A nanobody against a Pseudomonas DUF1652 protein

The surface this nanobody covers is a patch of helix, strand and loop on a DUF1652 domain-containing protein from an unclassified Pseudomonas. All structures here are models, so every effect on binding is a prediction and none is a measurement.

Target sequence: MFLSALELRNIIESSFLPKRCQCTLSPELSMTVKVYADSQTDNLDLFVTGIDASGLNGCREINELVAQLRTRQHQPHPMDFQPQPRMSKAL

Starting nanobody: QVQLQESGGGLVQPGGSLRLSCAASGFTFSKKAMRWYRQAPGEEREFVAFISDDGDLINYADSVKGRFTISRDNGKNTLYLQMNSLKPEDTAVYFCVAPLSYFSRSWGQGTQVTVSS

A model of the two together, with the target as the first chain:
């Protein structure tokens, strides 16, 4: 089963409803997932980069990934909280 | 333990060619997509090329399309990068990259490629 990048992103993002989720996919099939704590802030429940999407060829692999992301959402891994570049506001 | 060892780098004149190799061990190479990245001094690491586990899907960075060819030999657990028509801007350390899980990757030590008159 082949999925388009759009279909894959929609499935991942829908898996975290009702929380807002942003999923992006790079040309080298690296995926980033952000899950926001609520709709009114930019606080994150989950922020994972560098996910290997090259093997996401069917429902089984996608379900495995979603299950592992949900585990990390509820039991954050220390690497999920690595220092991030500071975001500067231009005001 | 996963090991990735690049080789084949060196000094070459503009317009020249090099073939990089990456010997892989410690994981099932034939079931993993592989990537080449490069890093010039003072720059961030840059995607170069991608090849799927069976070789049916291949992607390149725009800067190398038509000049570089990624390939693999699953019988020898080896990844290759043929680099033709080399330019000074291709000067960098080239890294072989393997995905170990959805959330982790292994990087080789890198091999230096220098394109200079």
């Amino acid at each position: 089963m082949f999925l388009s990048a759009l279909e894959l992103r929609n499935i991942i993002e829908s898996s975290f409803l009702p929380k807002r989720c942003q999923c992006t996919l790079s040309p080298e099939l690296s995926m980033t997932v952000k899950v926001y704590a609520d709709s009114q802030t930019d606080n994150l429940d989950l922020f994972v980069t560098g996910i290997d999407a090259s093997g996401l060829n069917g429902c089984r692999e996608i379900n495995e990934l979603v299950a592992q992301l949900r585990t990390r959402q509820h039991q954050p891994h220390p690497m999920d909280f690595q220092p991030q570049p500071r975001m500067s506001k231009a005001l | 333990q996963v090991q990735l060892q690049e080789s084949g780098g060196g000094l070459v004149q503009p317009g020249g060619s090099l073939r990089l190799s990456c010997a892989a061990s410690g994981f099932t190479f034939s079931k993993k997509a592989m990537r080449w990245y490069r890093q010039a001094p003072g720059e961030e690491r840059e995607f170069v090329a991608f090849i799927s586990d069976d070789g049916d899907l291949i992607n390149y960075a725009d800067s190398v399309k038509g000049r570089f060819t990624i390939s693999r030999d699953n019988g020898k657990n080896t990844l290759y990068l043929q680099m033709n028509s080399l330019k000074p801007e291709d000067t960098a350390v080239y890294f072989c990259v393997a995905p170990l899980s959805y959330f982790s990757r292994s990087w080789g030590q890198g091999t230096q490629v220098t394109v200079s008159s």

Residues are numbered sequentially along each chain, without an antibody numbering scheme. At the start, the nanobody's CDR3 loop lays Tyr102 and Phe103 against a target helix, while Arg35 in CDR1 forms a salt bridge with target Asp52. Mutations are always in the nanobody, and each variant is made from and compared with the current lead, initially the starting design.

1. What happens with Ala33Glu in CDR1, Phe50Leu in CDR2 and Phe103Trp in CDR3? Result: The variant is expected to be a much weaker binder. Ala33 only grazes target Ser54, Phe50 rests on target Leu29 and Ser54, and Phe103 sits among target Val48, Ile51, Leu65, Gln68, Leu69 and Arg72. Tryptophan may crowd that largely hydrophobic pocket, but with no reliable model of the new complex, the cause stays open.

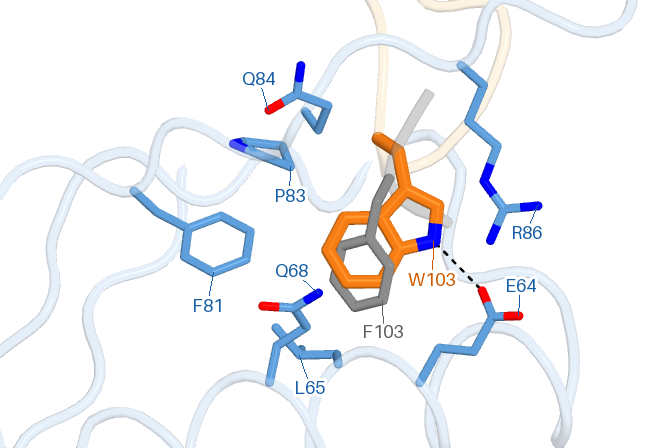
Phe103Trp near target Leu65, Gln68 and Phe81, with the old side chain gray, the new one orange and target residues blue. Only one of the repeated predictions is pictured each time, with dashes for its possible hydrogen bonds; the text follows the consensus of the predictions, so the two can differ.

2. How does CDR3 respond to Pro99Val, Phe103Ser and Arg105Gln? Result: Much weaker binding is expected. In the lead, Pro99 lies against target Asp52 and Arg105 hydrogen-bonds to target Ser30. The variant cannot be placed with confidence. Serine would leave most of the Phe103 pocket empty, and losing proline could loosen the loop.

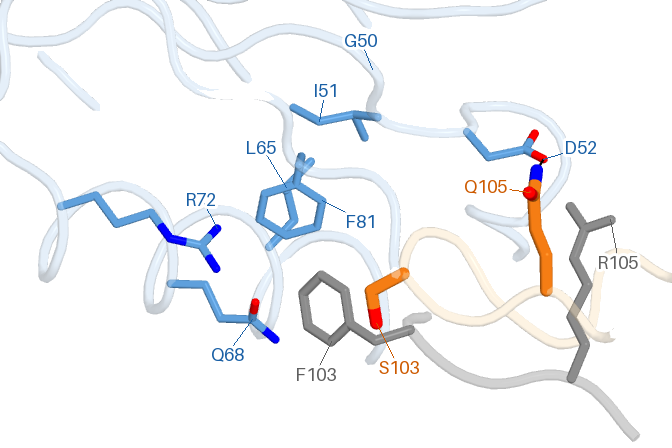
Phe103Ser and Arg105Gln with target Gly50, Asp52, Leu65 and Arg72.

3. What about Asn59Phe in CDR2 with Arg105Lys in CDR3? Result: This variant is expected to be a stronger binder and becomes the current lead. Where Asn59 hardly reaches target Pro27, phenylalanine packs against both Pro27 and Glu28, and aromatic rings generally sit well on proline. Lys105 keeps the positive charge but trades the hydrogen bond to target Ser30 for one to the backbone of target Gly50. Either mutation could supply the gain.

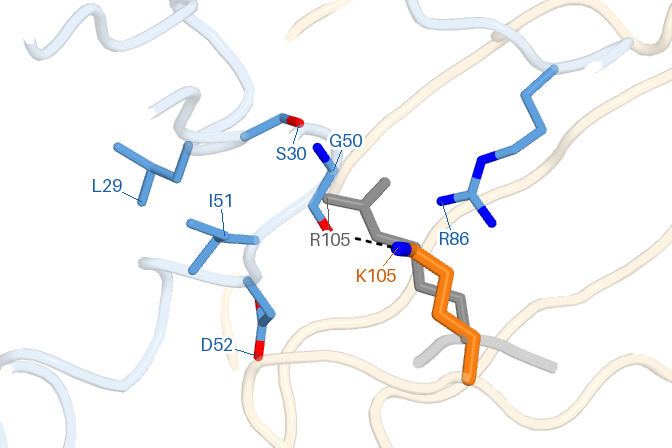
Arg105Lys with target Ser30, Gly50 and Asp52.

4. Where do Arg35Phe, Phe103Tyr and Lys105Leu take the design? Result: They are expected to make it a far weaker binder. Besides its salt bridge, Arg35 hydrogen-bonds to the backbone of target Glu28 and Leu29. Phenylalanine can do neither job, leucine cannot replace the lysine's bond to Gly50, and tyrosine brings a hydroxyl to the pocket. All are plausible costs, though no dependable pose emerges to distinguish them.

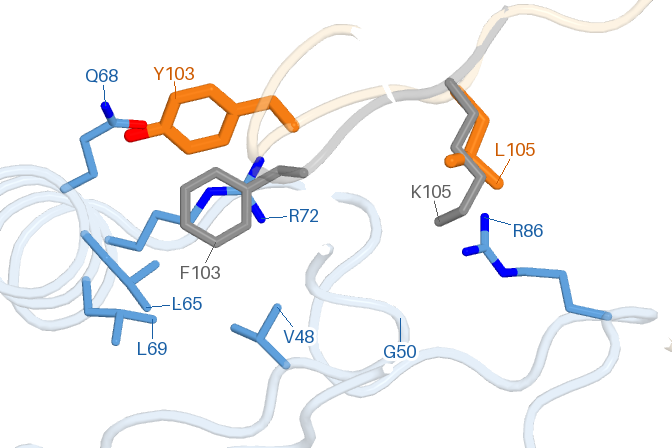
Phe103Tyr and Lys105Leu, laid onto the lead's pose, with target Val48, Gly50, Leu65 and Leu69.

5. And if Arg35Leu is paired with Phe103Glu? Result: A much weaker binder is expected, with no trustworthy bound arrangement. Leucine cannot pair with target Asp52 as arginine does. Glutamate would put a charge among target Val48, Ile51, Leu65 and Leu69, a cost that nearby Arg72 may not repay.

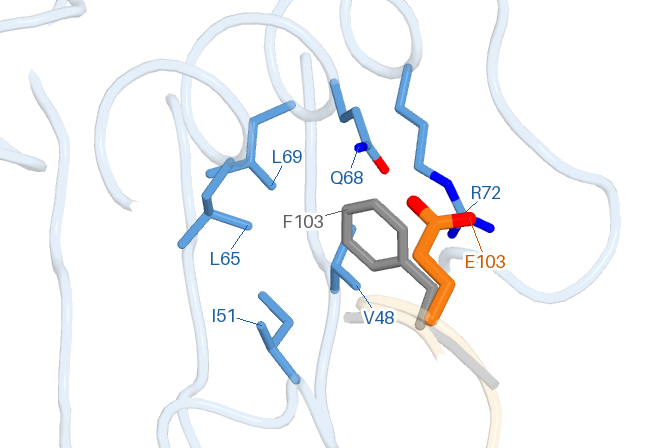
Phe103Glu, laid onto the lead's pose, with target Val48, Ile51, Leu65, Leu69 and Arg72.

6. What follows from Phe103His and Lys105Tyr, both in CDR3? Result: The pair is expected to weaken binding greatly. Histidine is smaller and more polar than phenylalanine, so it may suit the pocket poorly. Tyrosine removes the amine that bonds to target Gly50, and the model is too uncertain to show what replaces that contact.

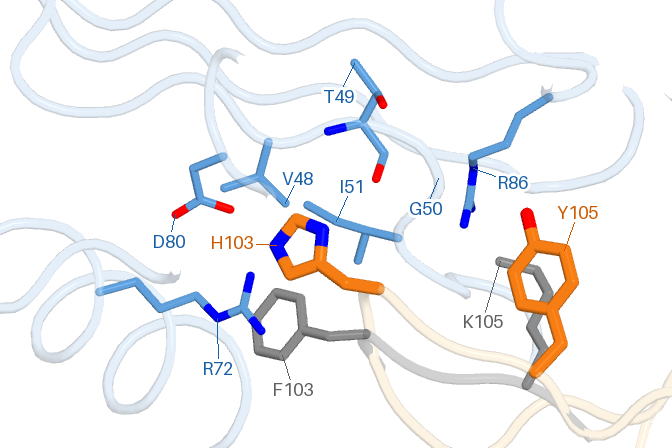
Phe103His and Lys105Tyr, laid onto the lead's pose, with target Val48, Gly50, Ile51 and Arg72.

7. How do Phe59Pro, Pro99Phe and Phe103Leu fare? Result: This variant is expected to bind far more weakly, and its position on the target is unresolved. It gives up the ring on target Pro27 and Glu28 and puts a bulky group where proline meets target Asp52. Leucine keeps position 103 hydrophobic but may fill the pocket less fully.

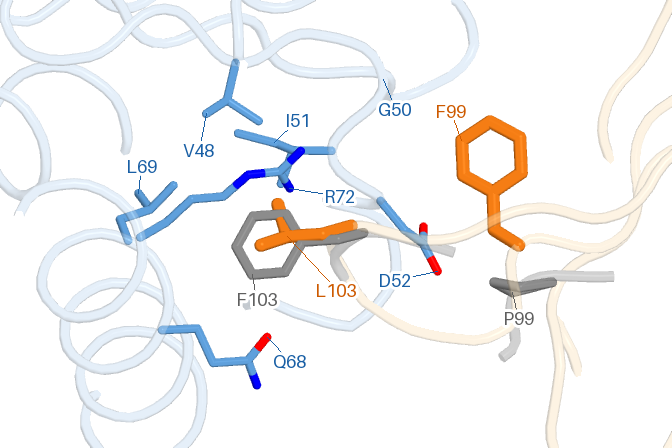
Phe103Leu and Pro99Phe with target Val48, Ile51, Asp52 and Leu69.

8. What comes of Leu57Tyr in CDR2 with Tyr102Phe and Lys105Tyr in CDR3? Result: Stronger binding is expected, and this becomes the current lead. Leu57 only brushes target Leu29, whereas Tyr57 hydrogen-bonds to the backbone of target Pro27. Phe102 loses the tyrosine's hydrogen bonds to target Glu61 and Glu64 and its contact with Gln68, but keeps its backbone bond to Asp52 and its packing on Leu56, Glu64 and Leu65. Tyr105 bonds to the backbone of target Gly50 and Asp52 and packs against Asp52, Phe81, Gln82 and Pro83.

   The pose shifts too: nanobody Tyr37 and Val97 meet target Pro83, and Phe103 reaches target Phe81. The broader contact may explain the gain, though no single mutation can claim it. Since Tyr105 is tolerated here, Phe103His becomes the likelier cause of the loss in variant 6.

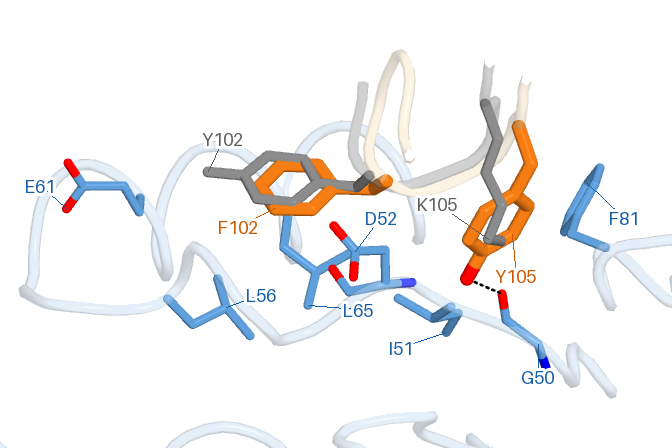
Tyr102Phe and Lys105Tyr with target Gly50, Asp52, Leu56, Leu65 and Phe81.

9. Now what of Phe59Asn with Tyr105Pro? Result: The expectation is a much weaker binder, without a credible pose. Asparagine restores the starting residue, which scarcely touched target Pro27. Proline cannot donate the hydrogen bonds that Tyr105 makes to target Gly50 and Asp52, and it may also distort CDR3.

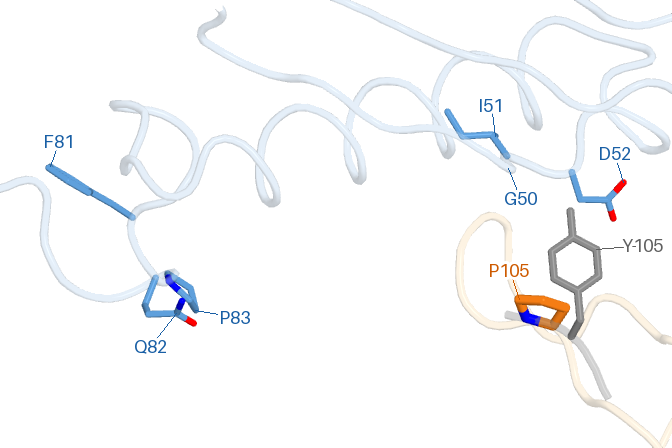
Tyr105Pro with target Gly50, Asp52, Phe81 and Pro83.

10. What is the effect of Phe50Asp, Val97Gln and Phe103Tyr? Result: Binding is expected to be far weaker, and the modeling settles on no clear complex. All three add polarity at packing contacts: Phe50 on target Glu28, Leu29 and Ser54, Val97 on target Pro83, and Phe103 in its pocket. Aspartate might also be repelled by Glu28.

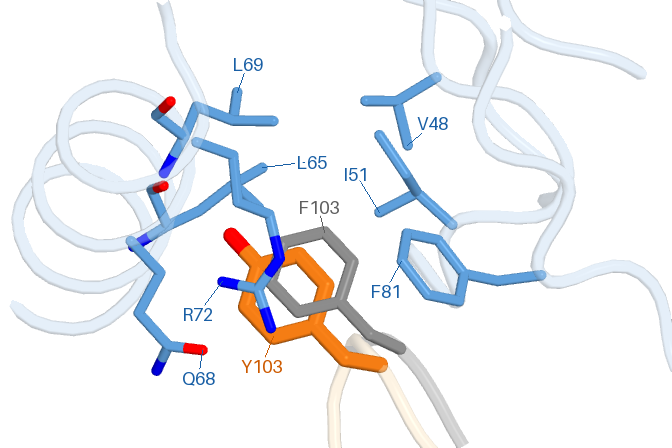
Phe103Tyr, laid onto the lead's pose, with target Val48, Ile51, Leu65, Leu69 and Phe81.

11. How does the design take Tyr57Arg, Phe102Met and Tyr105Phe? Result: It is expected to become a much weaker binder. The mutations replace the tyrosine bonded to target Pro27, swap the ring on target Leu56 and Leu65 for a flexible chain, and remove the hydroxyl beside target Gly50 and Asp52. Lacking a reliable structure, we cannot say which matters most.

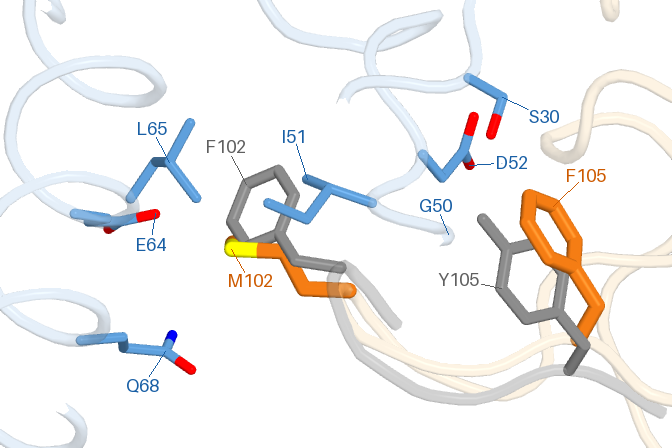
Phe102Met and Tyr105Phe with target Gly50, Asp52, Glu64 and Leu65.

12. What if Phe59Leu accompanies Phe103Tyr? Result: Although both are conservative, the variant is expected to bind much more weakly, and its placement is uncertain. Leucine offers target Pro27 no flat ring, but the starting design manages without one. Suspicion therefore falls more on Tyr103, also present in variants 4 and 10, whose hydroxyl may lack room or a partner in the pocket.

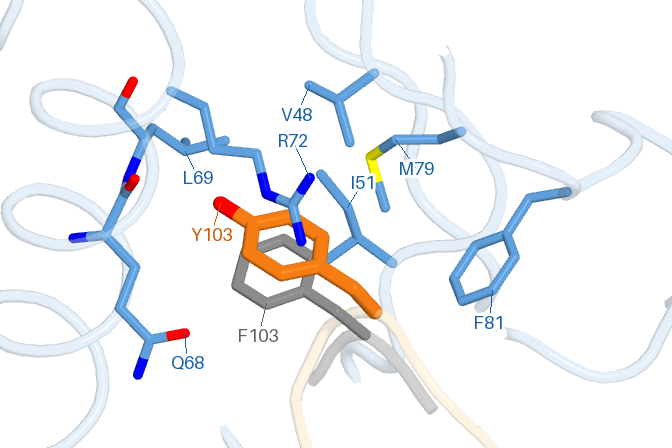
Phe103Tyr with target Val48, Ile51, Leu69, Arg72 and Phe81.

13. And Phe59Leu together with Pro99Ile and Phe103Trp? Result: These are expected to give a far weaker binder, with no convincing fit to the target. Besides losing the ring on target Pro27, the variant places a branched side chain by target Asp52 and a larger ring in the pocket. All three remain hydrophobic, which suggests that shape matters as well.

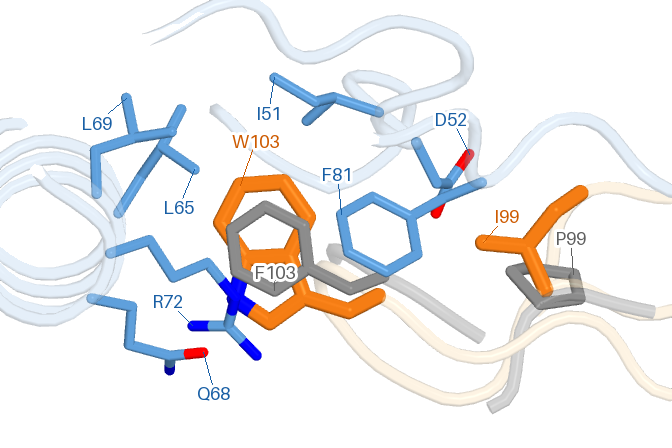
Phe103Trp and Pro99Ile, laid onto the lead's pose, with target Ile51, Asp52, Leu65 and Leu69.

14. What do Ala33Ser in CDR1 and Tyr105Lys in CDR3 do? Result: The variant is expected to be a stronger binder and takes over as the current lead. Serine turns a glancing contact with target Ser54 into a hydrogen bond while adding little bulk. Lys105 keeps only the bond to the target's Gly50 backbone, giving up the tyrosine's contacts with Asp52 and Phe81 through Pro83.

    Contacts with the target's tail rearrange as well. Nanobody Val97 leaves Pro83, and framework Tyr37 moves from Pro83 to Pro85. Framework Arg45 exchanges packing on Pro85 for a backbone hydrogen bond with target Arg86, against which framework Glu46 now packs. The gain could come from the serine, the lysine or this rearrangement.

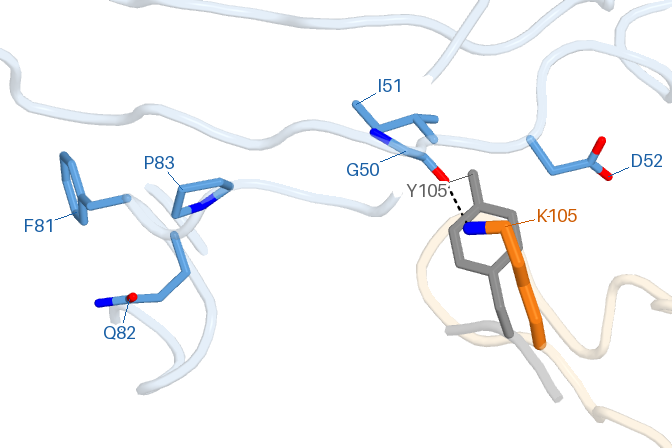
Tyr105Lys with target Gly50, Asp52, Phe81 and Pro83.

15. What happens on combining Ser33His and Pro99Leu? Result: Much weaker binding is expected, and no pose can be trusted. Histidine may be too large to reproduce the serine's bond to target Ser54. Leucine, like the earlier replacements for Pro99, removes a backbone constraint that may shape CDR3 against target Asp52.

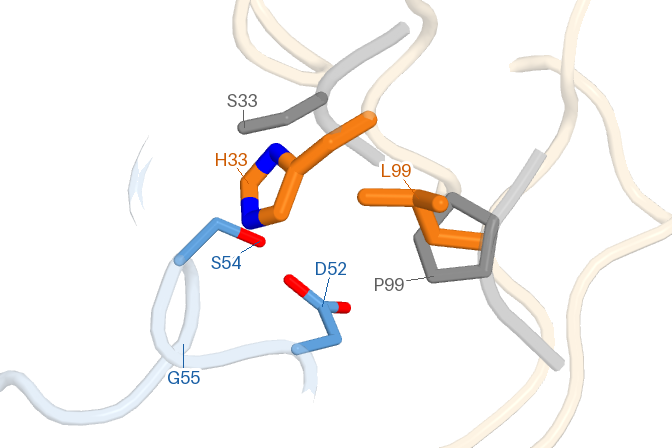
Ser33His and Pro99Leu with target Asp52, Ser54 and Gly55.

16. How about Phe59Asn with Phe102Glu? Result: This is expected to be a far weaker binder, and its bound geometry is unclear. It loses one ring that now covers target Pro27, Glu28 and Ser88, and another that lies on target Leu56, Glu64, Leu65 and Gln68. Glutamate at 102 would also approach target Glu61 and Glu64, where repulsion is likely.

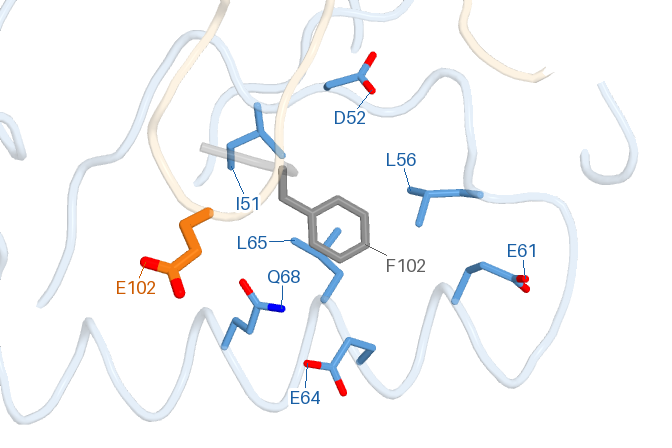
Phe102Glu, laid onto the lead's pose, with target Leu56, Glu61, Glu64 and Leu65.

The best design overall is variant 14, which differs from the start by Ala33Ser, Leu57Tyr, Asn59Phe, Tyr102Phe and Arg105Lys. It is expected to be a much stronger binder than the starting nanobody, and its interface is modeled with confidence.

Final sequence: QVQLQESGGGLVQPGGSLRLSCAASGFTFSKKSMRWYRQAPGEEREFVAFISDDGDYIFYADSVKGRFTISRDNGKNTLYLQMNSLKPEDTAVYFCVAPLSFFSKSWGQGTQVTVSS

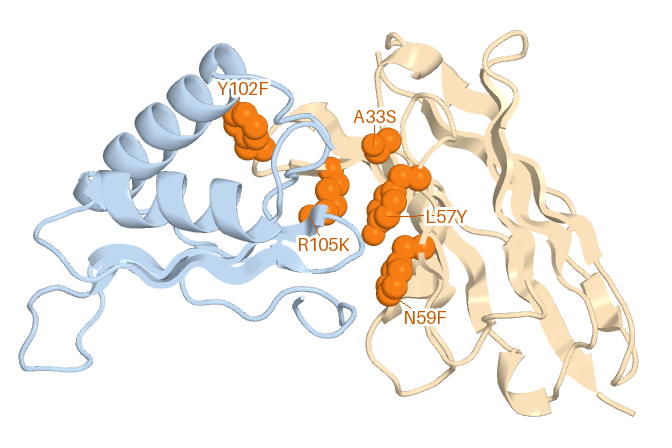
The whole final complex, with the target pale blue, the nanobody pale orange and side chains that differ from the start shown as orange spheres.

So what does this target want from a binder? No mutation is tested alone, so the answer rests on patterns. The predictions favor phenylalanine at nanobody position 103, in the pocket lined by target Val48, Ile51, Leu65 and Leu69, and phenylalanine or tyrosine at 102, against target Leu56 and Leu65. Around target Asp52 they favor the Arg35 salt bridge, a compact Pro99, and a hydrogen-bond donor at 105, lysine or tyrosine, that reaches the Gly50 backbone.

Along the target's Pro27 to Leu29 stretch, they favor aromatic side chains at nanobody positions 50, 57 and 59, with a small serine at 33 facing target Ser54. The framework contributes too, with Tyr37 and Trp107 on target Pro85, and Glu43 and Glu46 forming salt bridges with target Arg86. The predictions argue against replacing Phe103 or Pro99, making position 35 hydrophobic, enlarging position 33, or bringing acidic side chains to 50 or 102, where the target already has its own.